A binder for this site on the YlxR family protein from Bacillota faces a mixed chemical surface. Hydrophobic side chains lie among glutamates, basic residues and a histidine, so covering the oily parts risks stripping water from polar groups that then need new partners.

Target sequence: MRPKHVPVRTCIGCQMRRPKREMIRIVRTPKGEVMVDPTGKRSGRGTYICPVLECLETAFKKNRLGGALDCSIGEEDMKRLRTELEERIHELTIKGPTGGRG

The starting design is a 90-residue minibinder that meets the target mainly through its four strands.

Starting sequence: SNYNRGFVRFYEKSNPDKNIYVSALLKEKDPELEKEAKELLKKLKSFSVEEIRKELEKFAKKLRKRGYNVDLVIVPFMKRNYFELFISKR

Folding the sequences together gives this model.
Amino acid sequence: MRPKHVPVRTCIGCQMRRPKREMIRIVRTPKGEVMVDPTGKRSGRGTYICPVLECLETAFKKNRLGGALDCSIGEEDMKRLRTELEERIHELTIKGPTGGRG
Amino acid sequence: SNYNRGFVRFYEKSNPDKNIYVSALLKEKDPELEKEAKELLKKLKSFSVEEIRKELEKFAKKLRKRGYNVDLVIVPFMKRNYFELFISKR
């Protein structure tokens, strides 16, 4: 079956392609700030990870985030981003298959 | 609001029948708990999905009695089973 157009992106953790709505976007804004983009609406270069701890850890362990965003990310920003992503993953997995919107 | 953390994981990739990923996130440094989690996860390498679920539920219950907040989440995502423990002090 040929589905309607569904935007897919590659997870920088596991390298698999998935609909972008199933992933967490991280963006480098035009001003050079790197942040989690919950709505997917922020301007700038973006990259994606699956909402699971394994993909987060792999992306950080292999230092893939800077390469994907074509920038250097300082240690303070890396710590902040890691914390934000861990909290986002926790939030999303609590609402997982059994929860939906509760 | 900044967390210090250890990260403990178990993972079996070379067995198609065991596409299982087990991760524990300790949101505060706790070397004793990190050691306990690592020992448990190492033990689980040979366990079935159902056995892993039961052992992680027991571990979560044990930690809750010790004063930790623990969320154990089981995420079937694609053809993989992710078991994720989120552990913090109360």

All structures and outcomes here are computed predictions about the interface, and none has been measured in an experiment. Each step edits the binder and is compared with the parent sequence, meaning the best design so far. Residues belong to the binder unless identified as the target's.

## Step 1

Q: Y21 rests against target E54, L25 against target L53 and E86, and M78 against target M16 and R18. What follows from Y21N, L25N and M78Q?

A: The modelled interaction gets much weaker, and the parent sequence stays. No reliable bound arrangement emerges. Polar amides probably cover the target less well than the larger or oilier originals, though no single edit can be blamed.

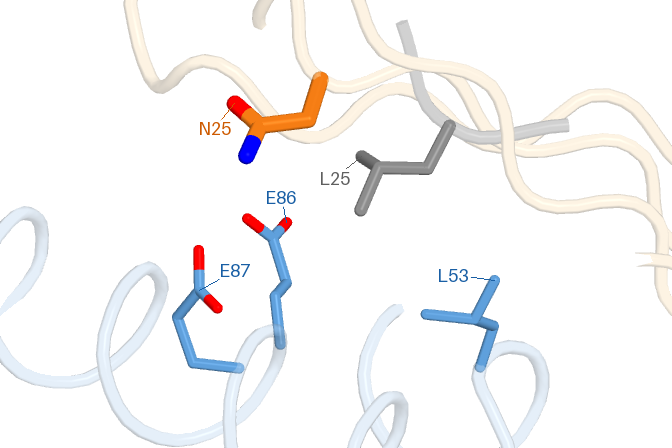
L25N is overlaid on the parent pose near target L53, E86 and E87, with the old side chain gray, the new one orange and target residues blue. The close-ups each come from a single predicted structure, whose polar contacts are dashed; the discussion ignores those that don't recur across predictions.

## Step 2

Q: On strand 2, S23 and L25 both touch target L53, while F77 on strand 3 meets target R18 and C50. How do S23A, L25Y and F77L fare?

A: They are predicted to impair binding severely and are dropped. The binder's placement becomes uncertain. A bulky tyrosine may fit poorly where leucine sat, but its effect is not isolated.

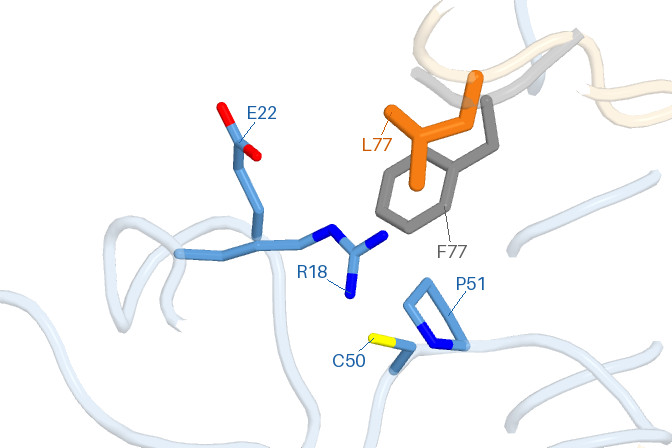
F77L is overlaid on the parent pose beside target R18, E22, C50 and P51.

## Step 3

Q: E84 on strand 4 touches target V52 and L53 and hydrogen-bonds to the latter's backbone. What happens when E84R joins F77L, the edit beside target R18 and C50?

A: This pair is expected to hurt greatly and is discarded. No dependable complex is predicted. Arginine is longer than glutamate and cannot accept a backbone hydrogen bond through its side chain, which makes it a plausible cause.

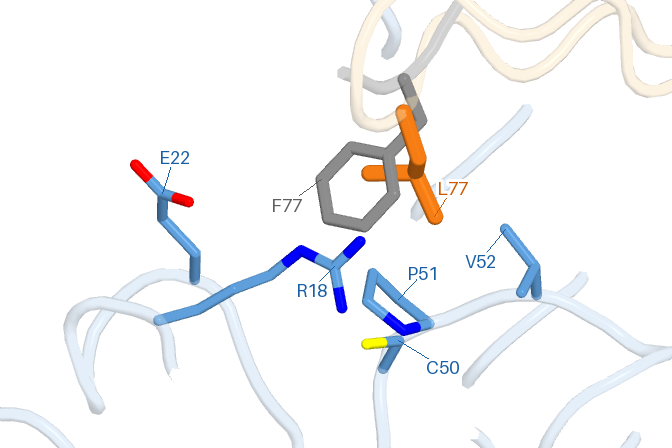
F77L is superimposed on the parent pose near target R18, C50, P51 and V52.

## Step 4

Q: R9 on strand 1 forms salt bridges with target E54 and E57, R80 grazes target C14 and M16, and R5 has no regular partner. What do R5Y, R9K and R80Y do?

A: Predicted binding is much weaker, so the parent sequence stands. The variant has no clear docking position. Lysine's shorter reach and the loss of positive charge elsewhere may both matter near the target's glutamates.

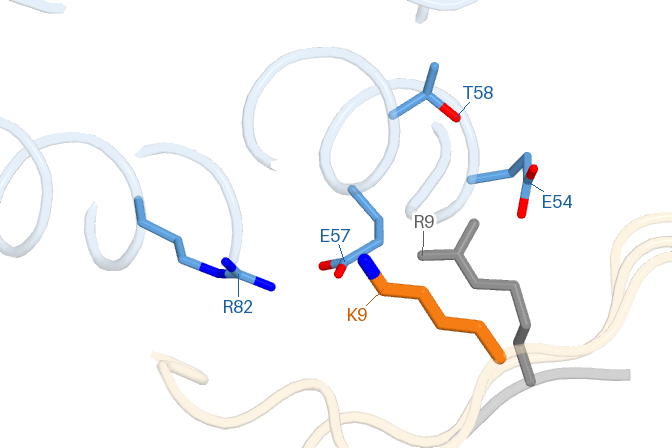
R9K is overlaid on the parent pose near target E54, E57, T58 and R82.

## Step 5

Q: Neither E12 on strand 1 nor S46 in a loop makes lasting contact with the target. What is the effect of E12R and S46G?

A: They are predicted to improve binding, and both enter the parent sequence. The new residues also lack steady partners, so contacts do not explain the gain. A shift in overall charge or loop flexibility might contribute.

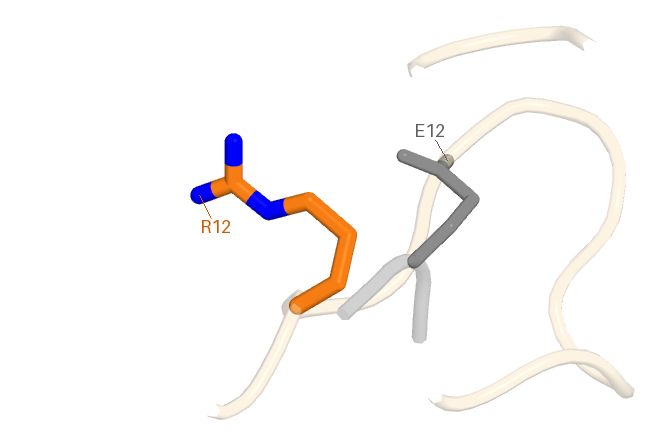
E12R is shown with the old binder laid onto the new pose and no target residue close enough to draw.

## Step 6

Q: Loop residue R5 and I74 on strand 3 have no consistent target contacts. How does the design respond to R5P and I74G?

A: The modelled interaction gets weaker, and neither edit is kept. P5 brushes target K79, and F86 gains contact with target I89. These contacts leave the decline unexplained, though proline may constrain the loop and glycine may loosen the strand.

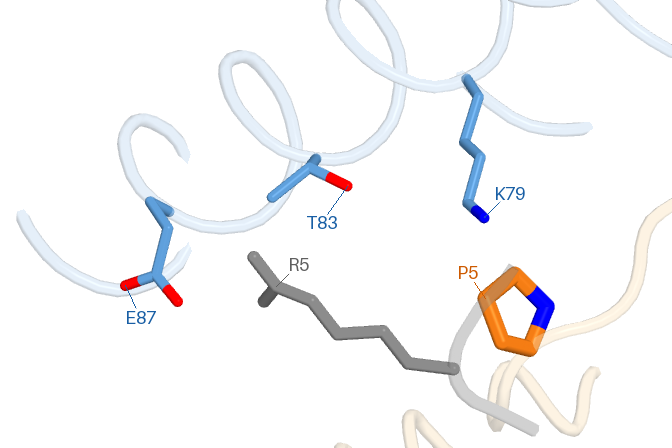
R5P appears with target K79, T83 and E87.

## Step 7

Q: F86 on strand 4 lies against target L53 and H90, loop residue K27 skims that histidine, and I74 has no steady partner. What comes of K27G, I74M and F86G?

A: The set is expected to hurt badly and is rejected. The binder can no longer be placed reliably. Removing the phenyl ring probably uncovers hydrophobic surface, although the other edits may add to the loss.

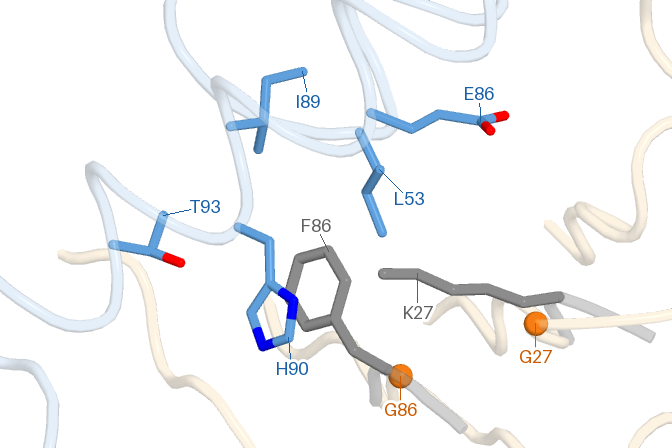
F86G and K27G are overlaid on the parent pose near target L53, I89, H90 and T93.

## Step 8

Q: F77 now touches target R18, C50 and P51, while the binder's terminal R90 has no stable contact. What about F77L with R90Q?

A: The modelled interaction gets stronger, and both edits carry forward. L77 still meets target R18 and C50. Elsewhere, Y3 gains a hydrogen bond to target R82, and R5 gains salt bridges to target E86 and E87, which may account for the improvement. Leucine seems sufficient here, suggesting that its companion edits drove the losses in steps 2 and 3.

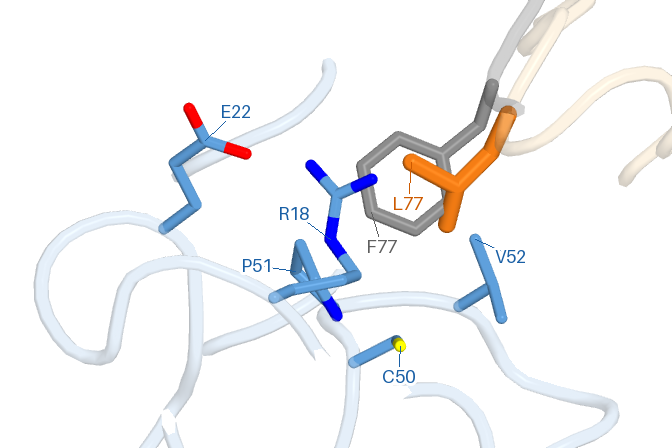
F77L is shown among target R18, E22, C50, P51 and V52.

## Step 9

Q: V73 on strand 3 touches target T93, E84 meets target V52 and hydrogen-bonds to the backbone of target L53, and F10 has no steady partner. How do F10Y, V73G and E84N turn out?

A: Together they are expected to help, and all join the parent sequence. N84 keeps the backbone bond and adds packing and a hydrogen bond with target T93. G73 only grazes the target, Y10 stays unengaged, and F86 also reaches target T93. Asparagine's amide can both donate and accept hydrogen bonds, and removing the valine may let the target's helix approach it.

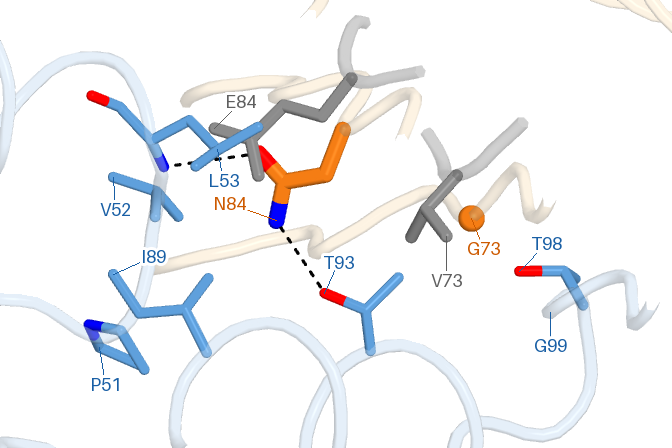
E84N and V73G appear with target V52, L53, T93, T98 and G99.

## Step 10

Q: D71 on strand 3 hydrogen-bonds to target H90 and lies against it and target I94, while I74 brushes target T98. What do D71E and I74M change?

A: They are predicted to impair binding and are set aside. E71 holds the histidine but loses target I94, M74 grazes target T93, and K27 loses its hydrogen bond to target H90. The longer acid may disturb the spacing around that histidine, despite some new packing elsewhere.

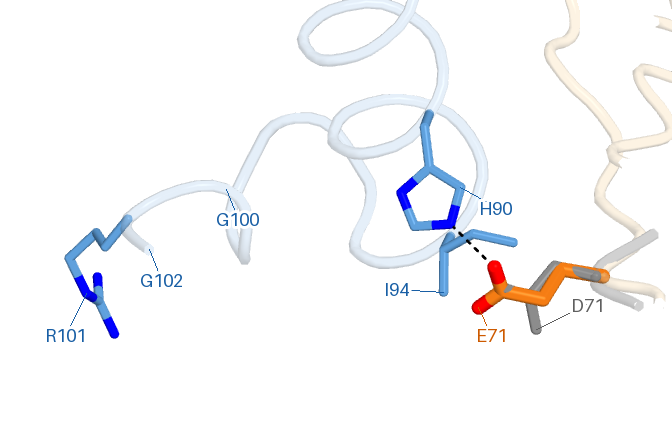
D71E is shown near target H90, I94, G100, R101 and G102.

## Step 11

Q: Loop residue Y3 touches target K79 and hydrogen-bonds to target R82 and E86. F7 covers target L53 and E57, and I74 skims target T98. What follows from Y3E, F7V and I74K?

A: The modelled interaction gets far weaker, leaving the parent sequence in place. E3 has no lasting contact, V7 keeps only target E57, and K74 brushes target T93. Losing the reach and broad faces of the aromatic rings is a likely cause.

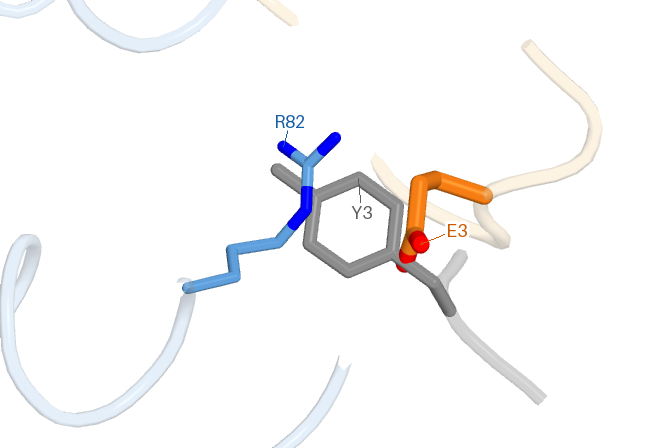
Y3E is shown near target R82, with the old binder laid onto the new pose.

## Step 12

Q: R9 now forms a salt bridge with target E54, touches target E57 and hydrogen-bonds to target T58. S23 sits against target L53. How do R9K and S23T fare?

A: These edits are expected to hurt and are not retained. T23 keeps its packing and adds a hydrogen bond to target E54, but K9 holds no steady contact. Charge alone may not replace arginine's broad, hydrogen-bonding guanidinium group.

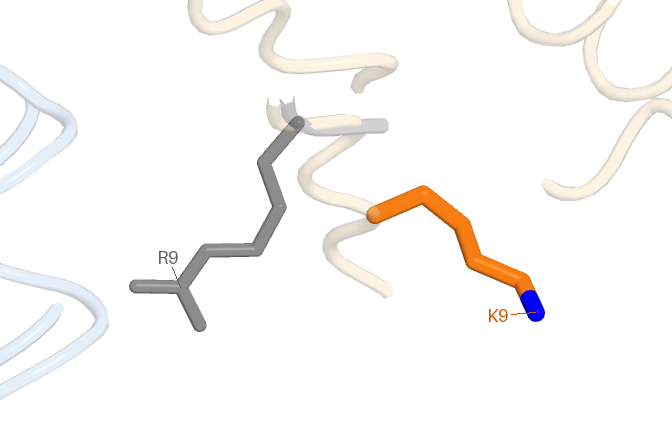
R9K is shown with the old binder laid onto the new pose and no target residue within drawing range.

## Step 13

Q: K27 hydrogen-bonds to target H90, and L85 on strand 4 lightly touches target L53. What happens with K27H and L85N?

A: Predicted binding weakens sharply, and the pair is dropped. No trustworthy bound position is found. Histidine may be too short to replace lysine, or asparagine may destabilize the strand.

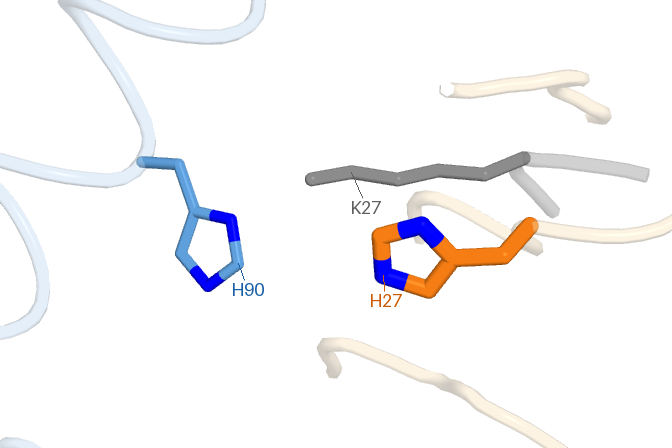
K27H is overlaid on the parent pose beside target H90.

## Step 14

Q: G73 grazes target T93, T98 and G99, while N84 links the target's L53 backbone and T93 through hydrogen bonds. What is the effect of G73Q and N84T?

A: They are predicted to impair binding greatly, so the parent sequence remains. The geometry of the complex is uncertain. Glutamine could crowd the target's helix, and branched threonine may be unable to span asparagine's partners.

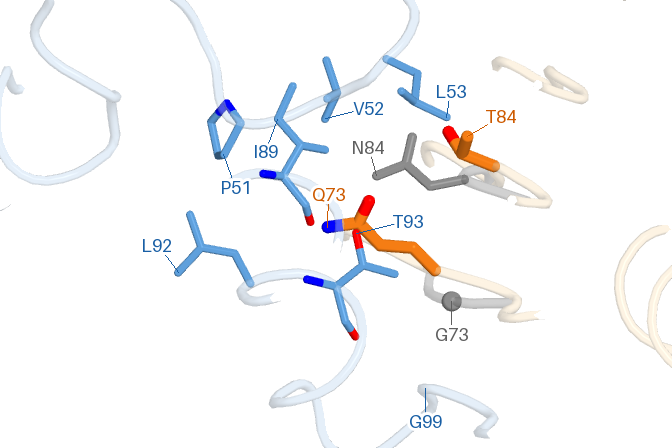
N84T and G73Q are superimposed on the parent pose near target L53, I89, T93 and G99.

## Step 15

Q: On strand 3, V70 brushes target R101 and I74 brushes target T98. N84 bonds to target L53 and T93. How does the design take V70I, I74L and N84F?

A: A much weaker modelled interaction rules out the set. There is no convincing pose to inspect. N84F, the least conservative edit, is the likeliest cause, since it puts a large ring where an amide made hydrogen bonds.

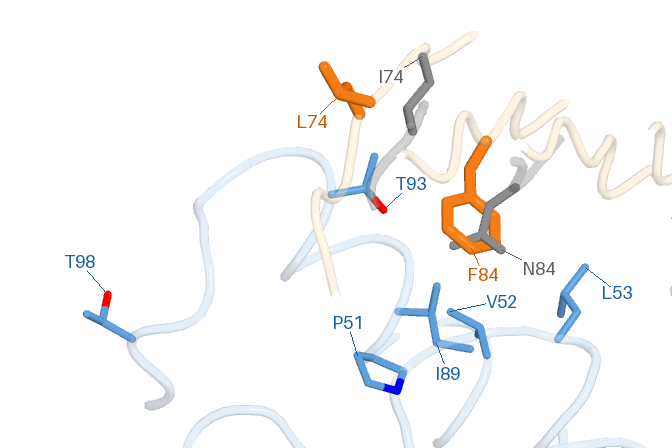
N84F and I74L appear with target V52, L53, T93 and T98.

## Step 16

Q: R9 engages target E54, E57 and T58, while F86 nestles among target L53, I89, H90 and T93. What do R9H and F86R bring?

A: Expected to hurt severely, they are discarded. The binder finds no well-defined position. Histidine is short and mostly neutral, so it probably forfeits the salt bridge, while R86 would put charge into a largely hydrophobic patch.

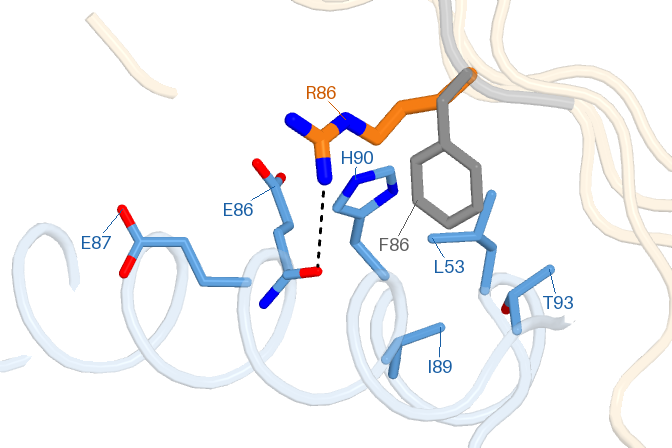
F86R is shown with target L53, E86, I89, H90 and T93.

## Step 17

Q: Y3 contacts target K79, R82 and E86, R9 contacts target E54, E57 and T58, and L77 contacts target R18 and C50. What comes of Y3H, R9K and L77G?

A: The combination is predicted to impair binding heavily and is not kept. H3 has no steady partner, and G77 merely skims target E22. K9 keeps the salt bridge to target E54 this time, but misses target E57 and T58. Losses at these separate sites probably add up.

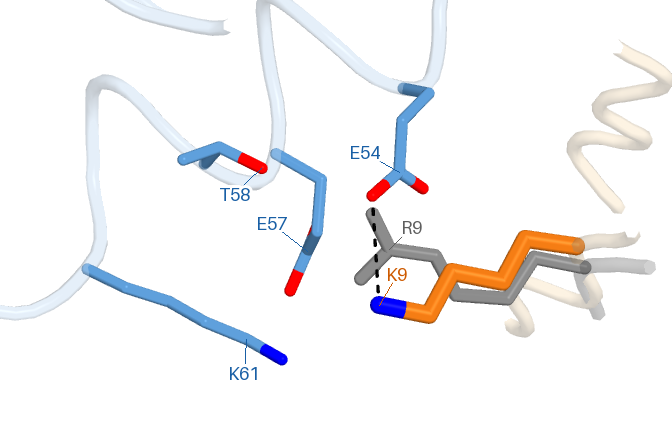
R9K appears with target E54, E57, T58 and K61.

## Step 18

Q: On strand 4, Y82 rests on target V52 and E54, and F86 on target L53, I89, H90 and T93. How do Y82V and F86Y turn out?

A: The modelled interaction gets much weaker, and the edits are rejected. The binder shifts, with V82 keeping only target V52 and Y86 touching only target H90, to whose backbone it hydrogen-bonds. The added hydroxyl may draw the ring off its hydrophobic seat, though the smaller V82 could also contribute.

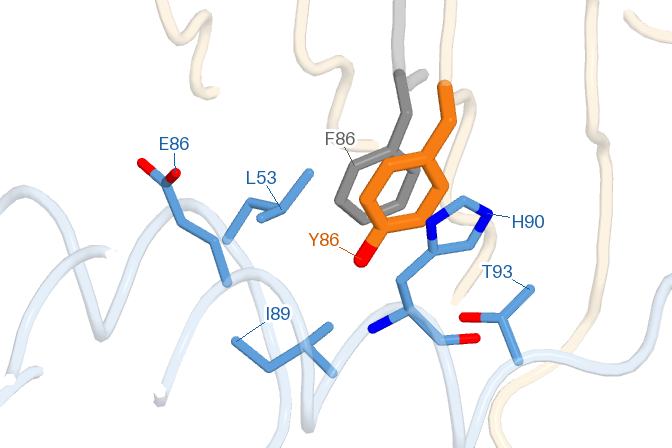
F86Y is shown near target L53, E86, I89, H90 and T93.

## What the predictions favor

The best design comes from step 9 and carries F10Y, E12R, S46G, V73G, F77L, E84N and R90Q. It is predicted to bind far better than the start, with a confidently modelled interface.

Final sequence: SNYNRGFVRYYRKSNPDKNIYVSALLKEKDPELEKEAKELLKKLKGFSVEEIRKELEKFAKKLRKRGYNVDLGIVPLMKRNYFNLFISKQ

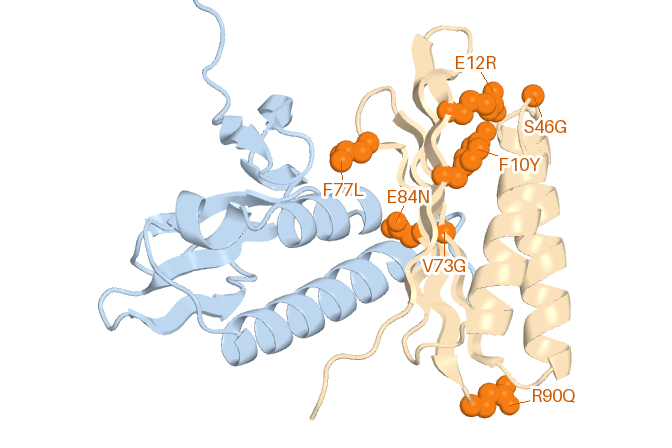
The final complex shows the target in pale blue and the binder in pale orange, with side chains that differ from the start as orange spheres.

The predictions favor hydrophobic cover around target L53, supplied by F7, L25 and especially F86, which also reaches target I89, H90 and T93. Y21 and Y82 extend the packing to target E54, and leucine suffices at position 77. Near the center, they favor a compact amide at 84, paired with glycine at 73, to link the target's L53 backbone and T93.

Around this core, polar groups need suitable reach: arginine at 9 for target E54 and T58, tyrosine at 3 for target R82 and E86, and D71 and K27 for target H90. Because edits always come in groups, each preference is an inference. Taken together, the predictions argue against bulky residues at 84, replacing F86 with glycine, arginine or even tyrosine, shrinking the contacting aromatics, and assuming that a residue of the same charge will do the same job.